The binder covers a surface of the UPF0102 protein Mmol_2022, from Pseudomonadota, formed by an N-terminal strand, the helix that follows it and neighbouring nonpolar side chains.

Target sequence: MTTQSQAKNITEGQLAEQIAATFLQNNGLTVIEKNFRSAYGEIDLIMRDGKTLVFVEVRLRSNTKFGGAGMSINASKQQKLTRTAERYLQINGDSACRFDAILMHALDITTVEWIKDAF

Starting minibinder, 92 residues: QSLNGEFSVSEEGYEFAKSLIDKIAKDNGVDYSNYNDVILLIKKVKKALRKKESFFSKEDFKDLRLFITYLIAERFDKEYEKKRRRLKKKNQ

Computed backbone of the complex, before any changes:
Amino acid sequence: MTTQSQAKNITEGQLAEQIAATFLQNNGLTVIEKNFRSAYGEIDLIMRDGKTLVFVEVRLRSNTKFGGAGMSINASKQQKLTRTAERYLQINGDSACRFDAILMHALDITTVEWIKDAF
Amino acid sequence: QSLNGEFSVSEEGYEFAKSLIDKIAKDNGVDYSNYNDVILLIKKVKKALRKKESFFSKEDFKDLRLFITYLIAERFDKEYEKKRRRLKKKNQ
């Protein structure tokens, strides 16, 4: 008799973030931090694009339609992301920054759409 | 558009996925720091896995396909970071 092996568990969020990081790194960005949390909310991925700090929201879209026209981050979420980013900058130092979004369908890296300056 | 679901593989499934990835990567000379190589590897491994579909439950097969993407993407990120560090040293 042998010891029963443990399952390997990964969340869909972790996979989506990994896919997003892989895609963005191929486009020249560097990973700074994942899943930064504050009292105001969370930021999925923090990347560096040269001198610019990029706060990235990762989303799984419900259809296969490609294009930025279907992307929307509501005002409440935008406020939470902005407050959380401000907290990050307080802790880590001020920097030029922007907010991007990564959309994908079915956790498939070939369907990734990158929206720069999403808000 | 929730990202809260989980997927998992048994240790046996994990070891099978690793072995399949390693064999196909070796057979095709995959450079894990090369994005196009990685995308093609994911496609080839998933295609090879489909031939073994009957050996898994439907749930395990679905999870294993996602886990393959995770493992290969993780290797790319590791090799990318290693390449970035080498370039930084070269510039010193």

A binder strand pairs with target Lys8 to Ile10, while the binder's third helix lies along target Leu15 to Gln25. All structures are predicted, and every binding outcome is computed from them rather than measured. Each variant is built on, and compared with, the best design so far, called the incumbent.

## Variant 1: L66V

With L66V, the binder ends up with weaker predicted binding. Leu66, in its third helix, rests against target Leu15 and Leu107, whereas the shorter valine reaches only Leu15. Lost nonpolar contact is a likely cause, although contacts near the binder's N-terminus also shift.

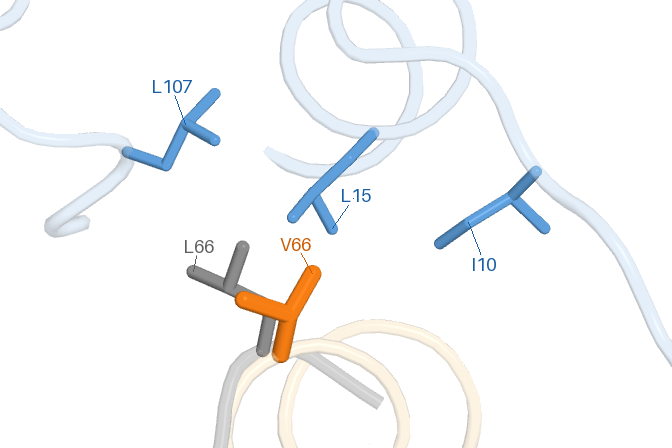
L66V beside target Ile10, Leu15 and Leu107, with the old side chain gray, the new one orange and target residues blue. In every panel, a dashed line is a polar contact in that particular model; a bond that most other predictions lack is treated as absent in the text.

## Variant 2: S10Y+A73R

The S10Y+A73R variant is predicted to associate far less readily than the incumbent. Binder Ser10, on the strand, grazes target Gln6 and Ala7, and binder Ala73, in the third helix, grazes target Gln18 and Thr22. The variant cannot be placed reliably. Either larger side chain might crowd the interface.

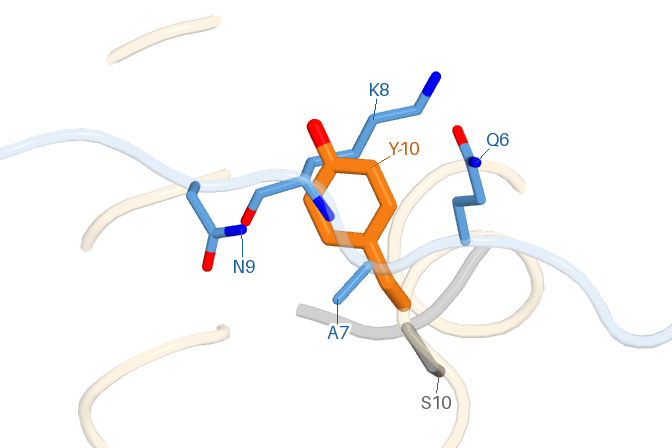
S10Y near target Gln6 to Asn9, with the variant overlaid on the earlier pose.

## Variant 3: Y35W

Should Y35W be made, recognition of the target is expected to deteriorate sharply. Tyr35, in the binder's second helix, fits against target Thr22, Asn26 and Ile109. Tryptophan yields no dependable binding arrangement, suggesting that its double ring fits this niche poorly.

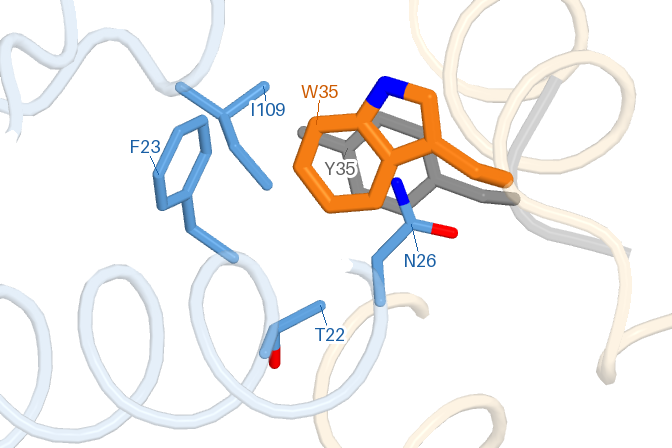
Y35W with target Thr22, Phe23, Asn26 and Ile109.

## Variant 4: L3Q+S10Q

As for L3Q+S10Q, predicted binding ends up much weaker. Leu3, in the binder's N-terminal loop, contacts target Gly13, Ala16, Val58 and Leu60, while binder Ser10 only skims the target strand. The variant's position is uncertain, and neither replacement can be blamed individually.

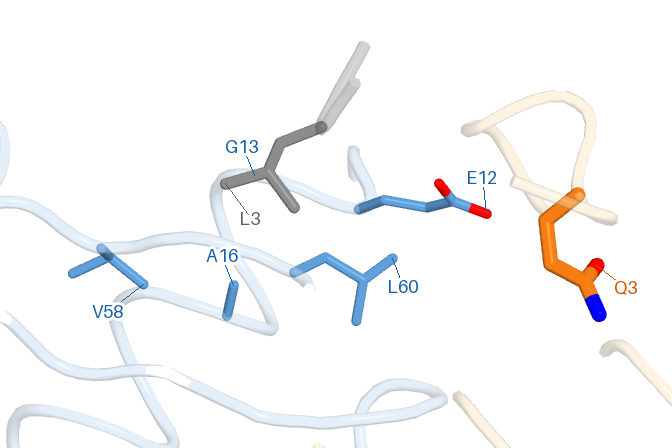
L3Q near target Gly13, Ala16, Val58 and Leu60, with the variant overlaid on the earlier pose.

## Variant 5: S2L+E6Q

The modelled S2L+E6Q variant associates about as readily as the incumbent and is not retained. Binder Ser2, in the loop, brushes target Glu12 and Leu60, and leucine finds no lasting partner. On the binder strand, Gln6 touches target Thr11 as glutamate does, so the charge appears dispensable.

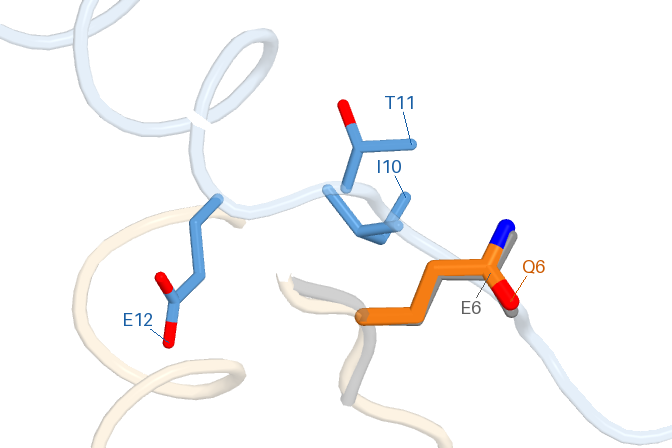
E6Q with target Ile10, Thr11 and Glu12.

## Variant 6: F76I

If F76I is made, predicted recognition deteriorates greatly. Phe76, in the binder's third helix, lies against target Thr22, and with isoleucine no reliable complex emerges. A β-branched side chain may substitute poorly for the flat ring and suit the helix less well.

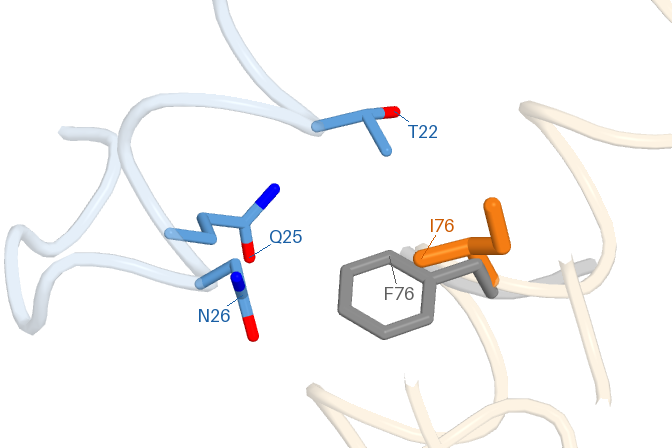
F76I near target Thr22, Gln25 and Asn26, with the variant overlaid on the earlier pose.

## Variant 7: S8T+I39V

With S8T+I39V, predicted binding ends up much as before, and the incumbent stays. Binder Ser8 hydrogen-bonds to target Asn9, whereas threonine leans on target Lys8, and two backbone hydrogen bonds disappear elsewhere. In the binder's second helix, Val39 preserves isoleucine's contact with target Ile109.

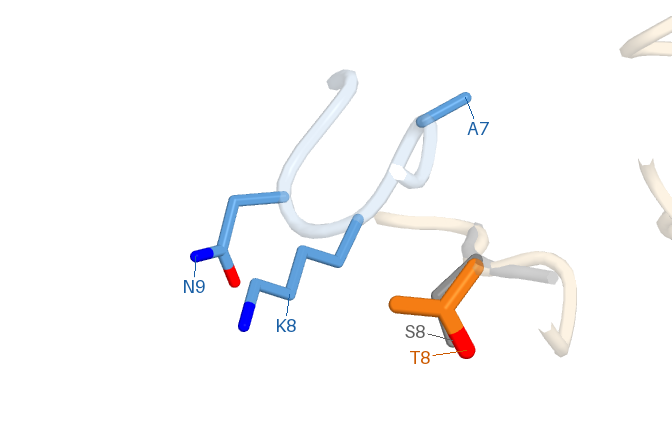
S8T with target Ala7, Lys8 and Asn9.

## Variant 8: Y70N

The Y70N variant is expected to associate far less readily than the incumbent. From the binder's third helix, Tyr70 spans the target's strand and helix at Ile10, Leu15 and Gln18. Asparagine gives no trustworthy placement and is probably too short and polar to cover this junction.

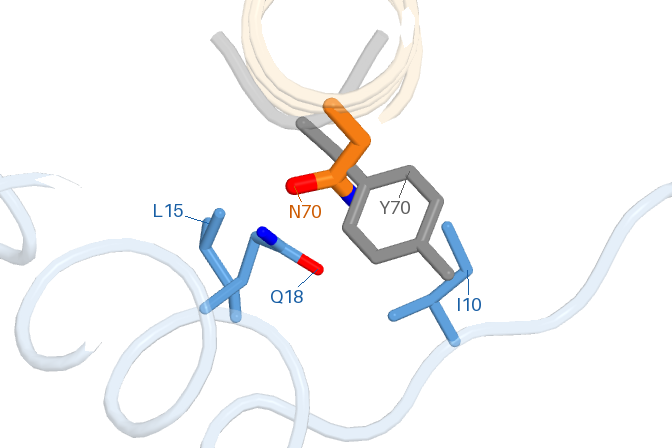
Y70N near target Ile10, Leu15 and Gln18, with the variant overlaid on the earlier pose.

## Variant 9: D77S

Should D77S be made, predicted recognition improves greatly, and this variant becomes the incumbent. Asp77, in the binder's third helix, hydrogen-bonds to target Gln18, Thr22 and Gln25 and presses against Thr22. Serine keeps the bonding partners without that packing, and binder Glu74 gains contact with target Gln18. A small hydroxyl plausibly satisfies these neutral polar groups without the cost of partly burying a charge.

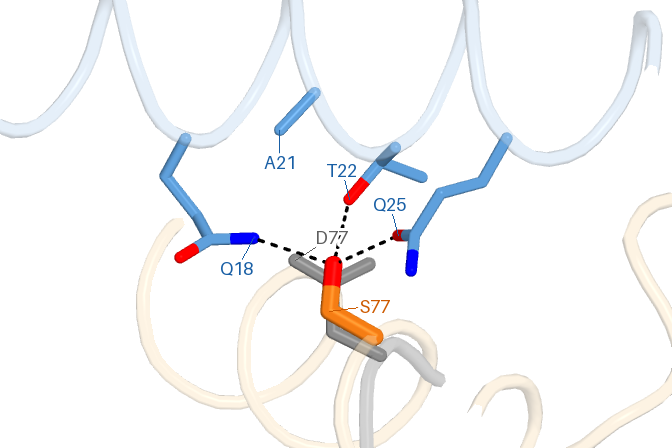
D77S with target Gln18, Ala21, Thr22 and Gln25.

## Variant 10: T69Q

As for T69Q, the binder ends up binding worse in the prediction. Thr69, in its third helix, sits against target Leu15 and Ile19. Glutamine instead hydrogen-bonds to the backbone of target Leu107 and Ile109, and binder Lys46 gains a salt bridge to target Asp108. These polar gains apparently fail to repay the lost nonpolar packing.

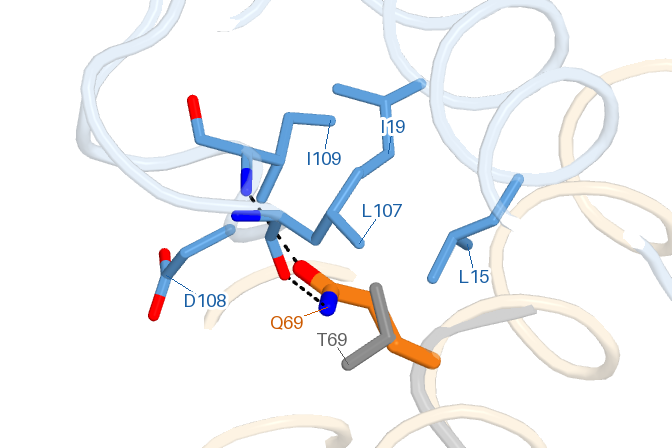
T69Q with target Leu15, Ile19 and Leu107 to Ile109.

## Variant 11: L3A

The L3A variant is predicted to associate about as readily as the incumbent and is set aside. In the D77S incumbent, binder Leu3 has left its starting contacts and only brushes target Glu12. Alanine makes no persistent contact, so shortening the side chain probably removes little.

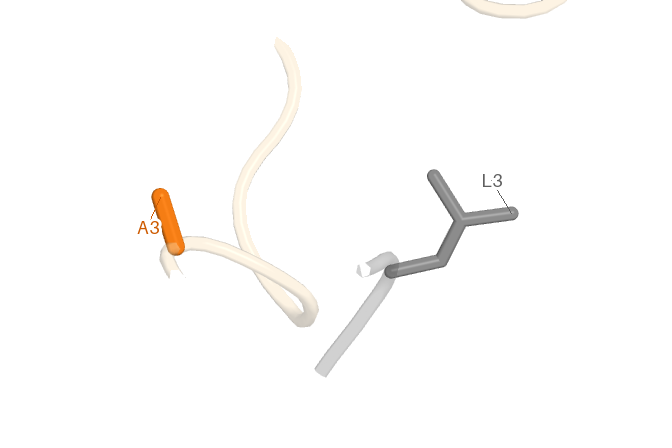
L3A with the old binder overlaid on the new pose and no target residue close enough to draw.

## Variant 12: Y14W+I39F

If Y14W+I39F is made, modelled recognition deteriorates sharply. Trp14, in the binder's first helix, keeps tyrosine's contact with target Lys8, and binder Phe39 keeps target Ile109 while adding Thr110. The contacts do not explain the loss, which could arise from either enlargement.

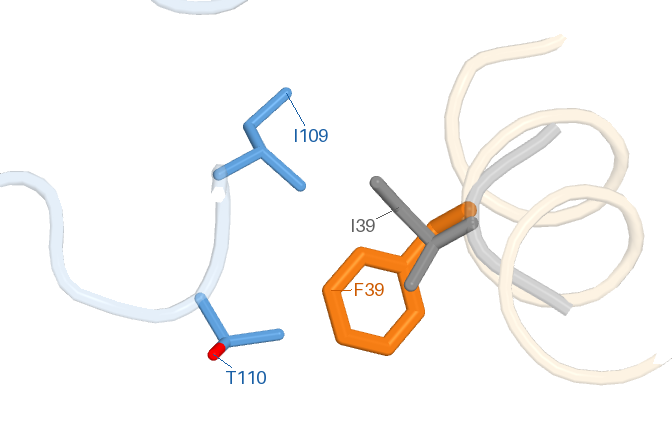
I39F with target Ile109 and Thr110.

## Variant 13: L3F+F7I

With L3F+F7I, predicted binding ends up stronger, and both replacements join D77S in the incumbent. Where binder Leu3 is nearly detached, Phe3 nestles among target Glu12, Gly13, Ala16, Val58, Arg59, Leu60 and Leu107. Binder Ile7 keeps the backbone bond to target Ile10 and the packing against Ile10 and Leu15, exchanging Thr11 for Glu12. Binder Gly5 and Glu11 gain backbone hydrogen bonds to target Glu12 and Gln6, respectively. Both filling the largely nonpolar patch and isoleucine's preference for strands could contribute.

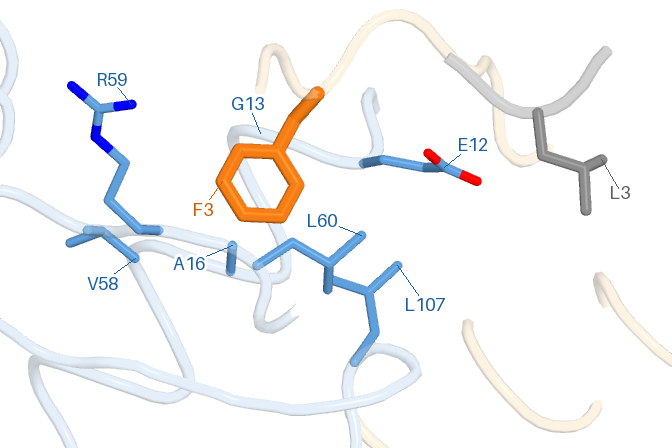
L3F near target Gly13, Ala16, Val58, Leu60 and Leu107, with the old binder overlaid on the new pose.

## Variant 14: F3L

The modelled F3L variant associates about as readily as the incumbent, so binder Phe3 stays. Leucine gives up target Val58, Arg59 and Leu107 but holds the rest of the patch and bonds through its backbone to target Gly13. The ring thus seems unnecessary, pointing to F7I as the likelier source of the preceding gain.

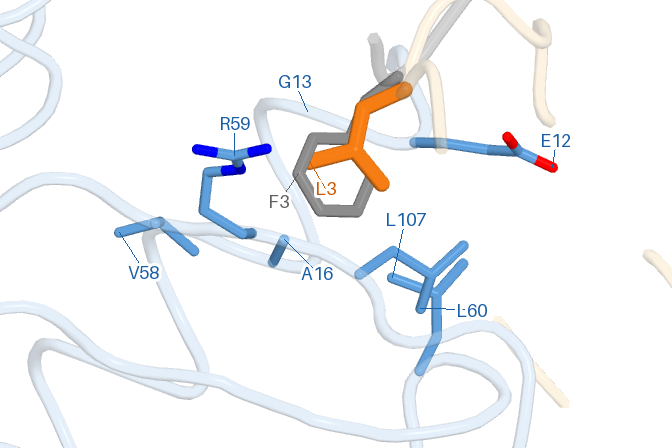
F3L with target Glu12, Gly13, Ala16, Val58 to Leu60 and Leu107.

## Variant 15: Y80K

Should Y80K be made, recognition is expected to continue essentially unaltered, and the incumbent stands. Tyr80, in the binder's third helix, lies against target Gln25 and hydrogen-bonds to its backbone. Lysine keeps only the packing, which its long aliphatic stem may supply adequately.

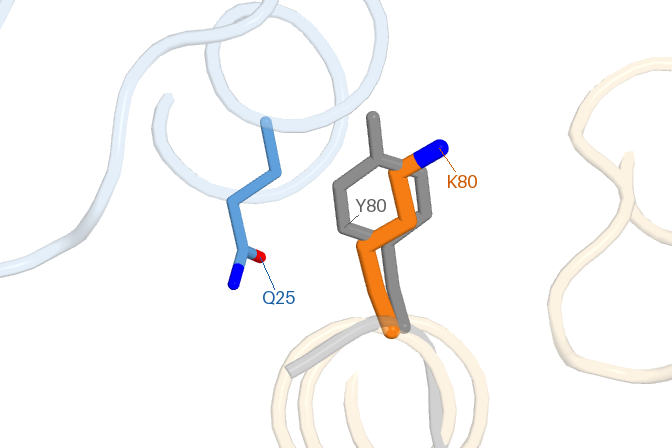
Y80K with target Gln25.

## Variant 16: E11W

As for E11W, predicted binding ends up about the same, and the replacement is not kept. At the start of the binder's first helix, both Glu11 and Trp11 touch target Gln6 and bond to it backbone to backbone, which probably makes side-chain identity secondary.

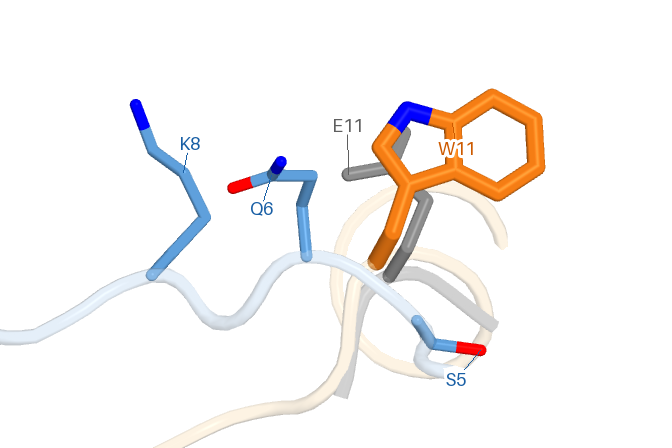
E11W with target Ser5, Gln6 and Lys8.

## Variant 17: F67L+F76I

The F67L+F76I variant is predicted to associate far less readily than the incumbent. In the binder's third helix, Phe67 covers target Lys8 and Ile10, and Phe76 covers target Thr22. The variant has no well-defined placement. Since F76I alone is very damaging in an earlier background, the effect of F67L remains unknown.

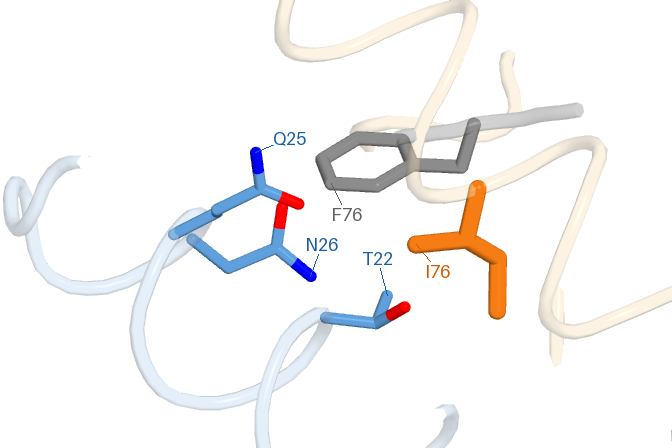
F76I with target Thr22, Gln25 and Asn26.

## Variant 18: F76Q

If F76Q is made, computed recognition deteriorates greatly. Binder Gln76 still touches target Thr22 and adds a hydrogen bond to Asn26, but the distant binder Glu11 and Glu12 lose target Gln6 and Ser5. Local contacts do not account for the drop. Together with F76I, it suggests that the aromatic ring helps seat the binder.

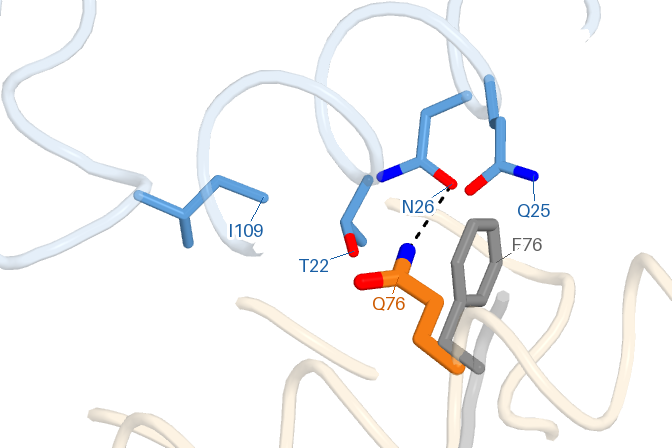
F76Q with target Thr22, Gln25, Asn26 and Ile109.

## The resulting interface

The best design is variant 13, carrying L3F+F7I+D77S, with a confidently modelled interface and far better predicted binding than the start.

Final sequence: QSFNGEISVSEEGYEFAKSLIDKIAKDNGVDYSNYNDVILLIKKVKKALRKKESFFSKEDFKDLRLFITYLIAERFSKEYEKKRRRLKKKNQ

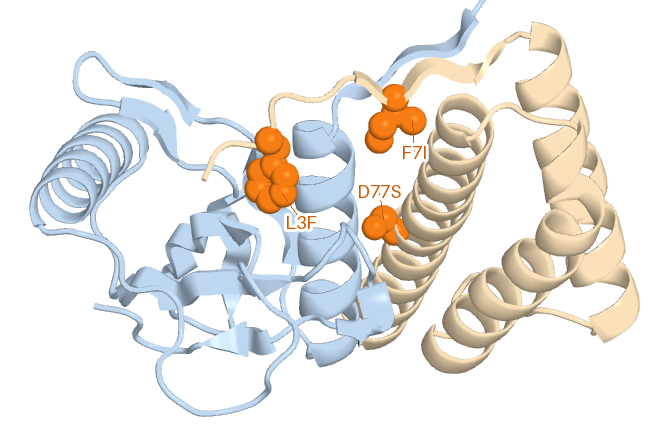
The whole final complex, with the target pale blue, the binder pale orange and side chains that differ from the start as orange spheres.

The predictions favor a binder whose backbone pairs with the target's N-terminal strand while a helix covers the target helix. The clearest gain comes from small, neutral serine at binder position 77, facing target Gln18, Thr22 and Gln25. Isoleucine appears to suit binder position 7, accompanied by phenylalanine or leucine at position 3. Binder Tyr35, Tyr70 and Phe76 supply the preferred aromatic surfaces, while Leu66 and Thr69 cover the nonpolar area around target Leu15. Binder positions 2, 6, 8, 11 and 80 tolerate the replacements tried, and position 39 accepts valine.

The predictions disfavor removing the rings at binder positions 70 and 76, enlarging Tyr35, shortening Leu66 or trading the packing of Thr69 for hydrogen bonds. Added bulk at binder positions 10, 14, 39 and 73 also warrants caution, although that evidence comes only from paired replacements.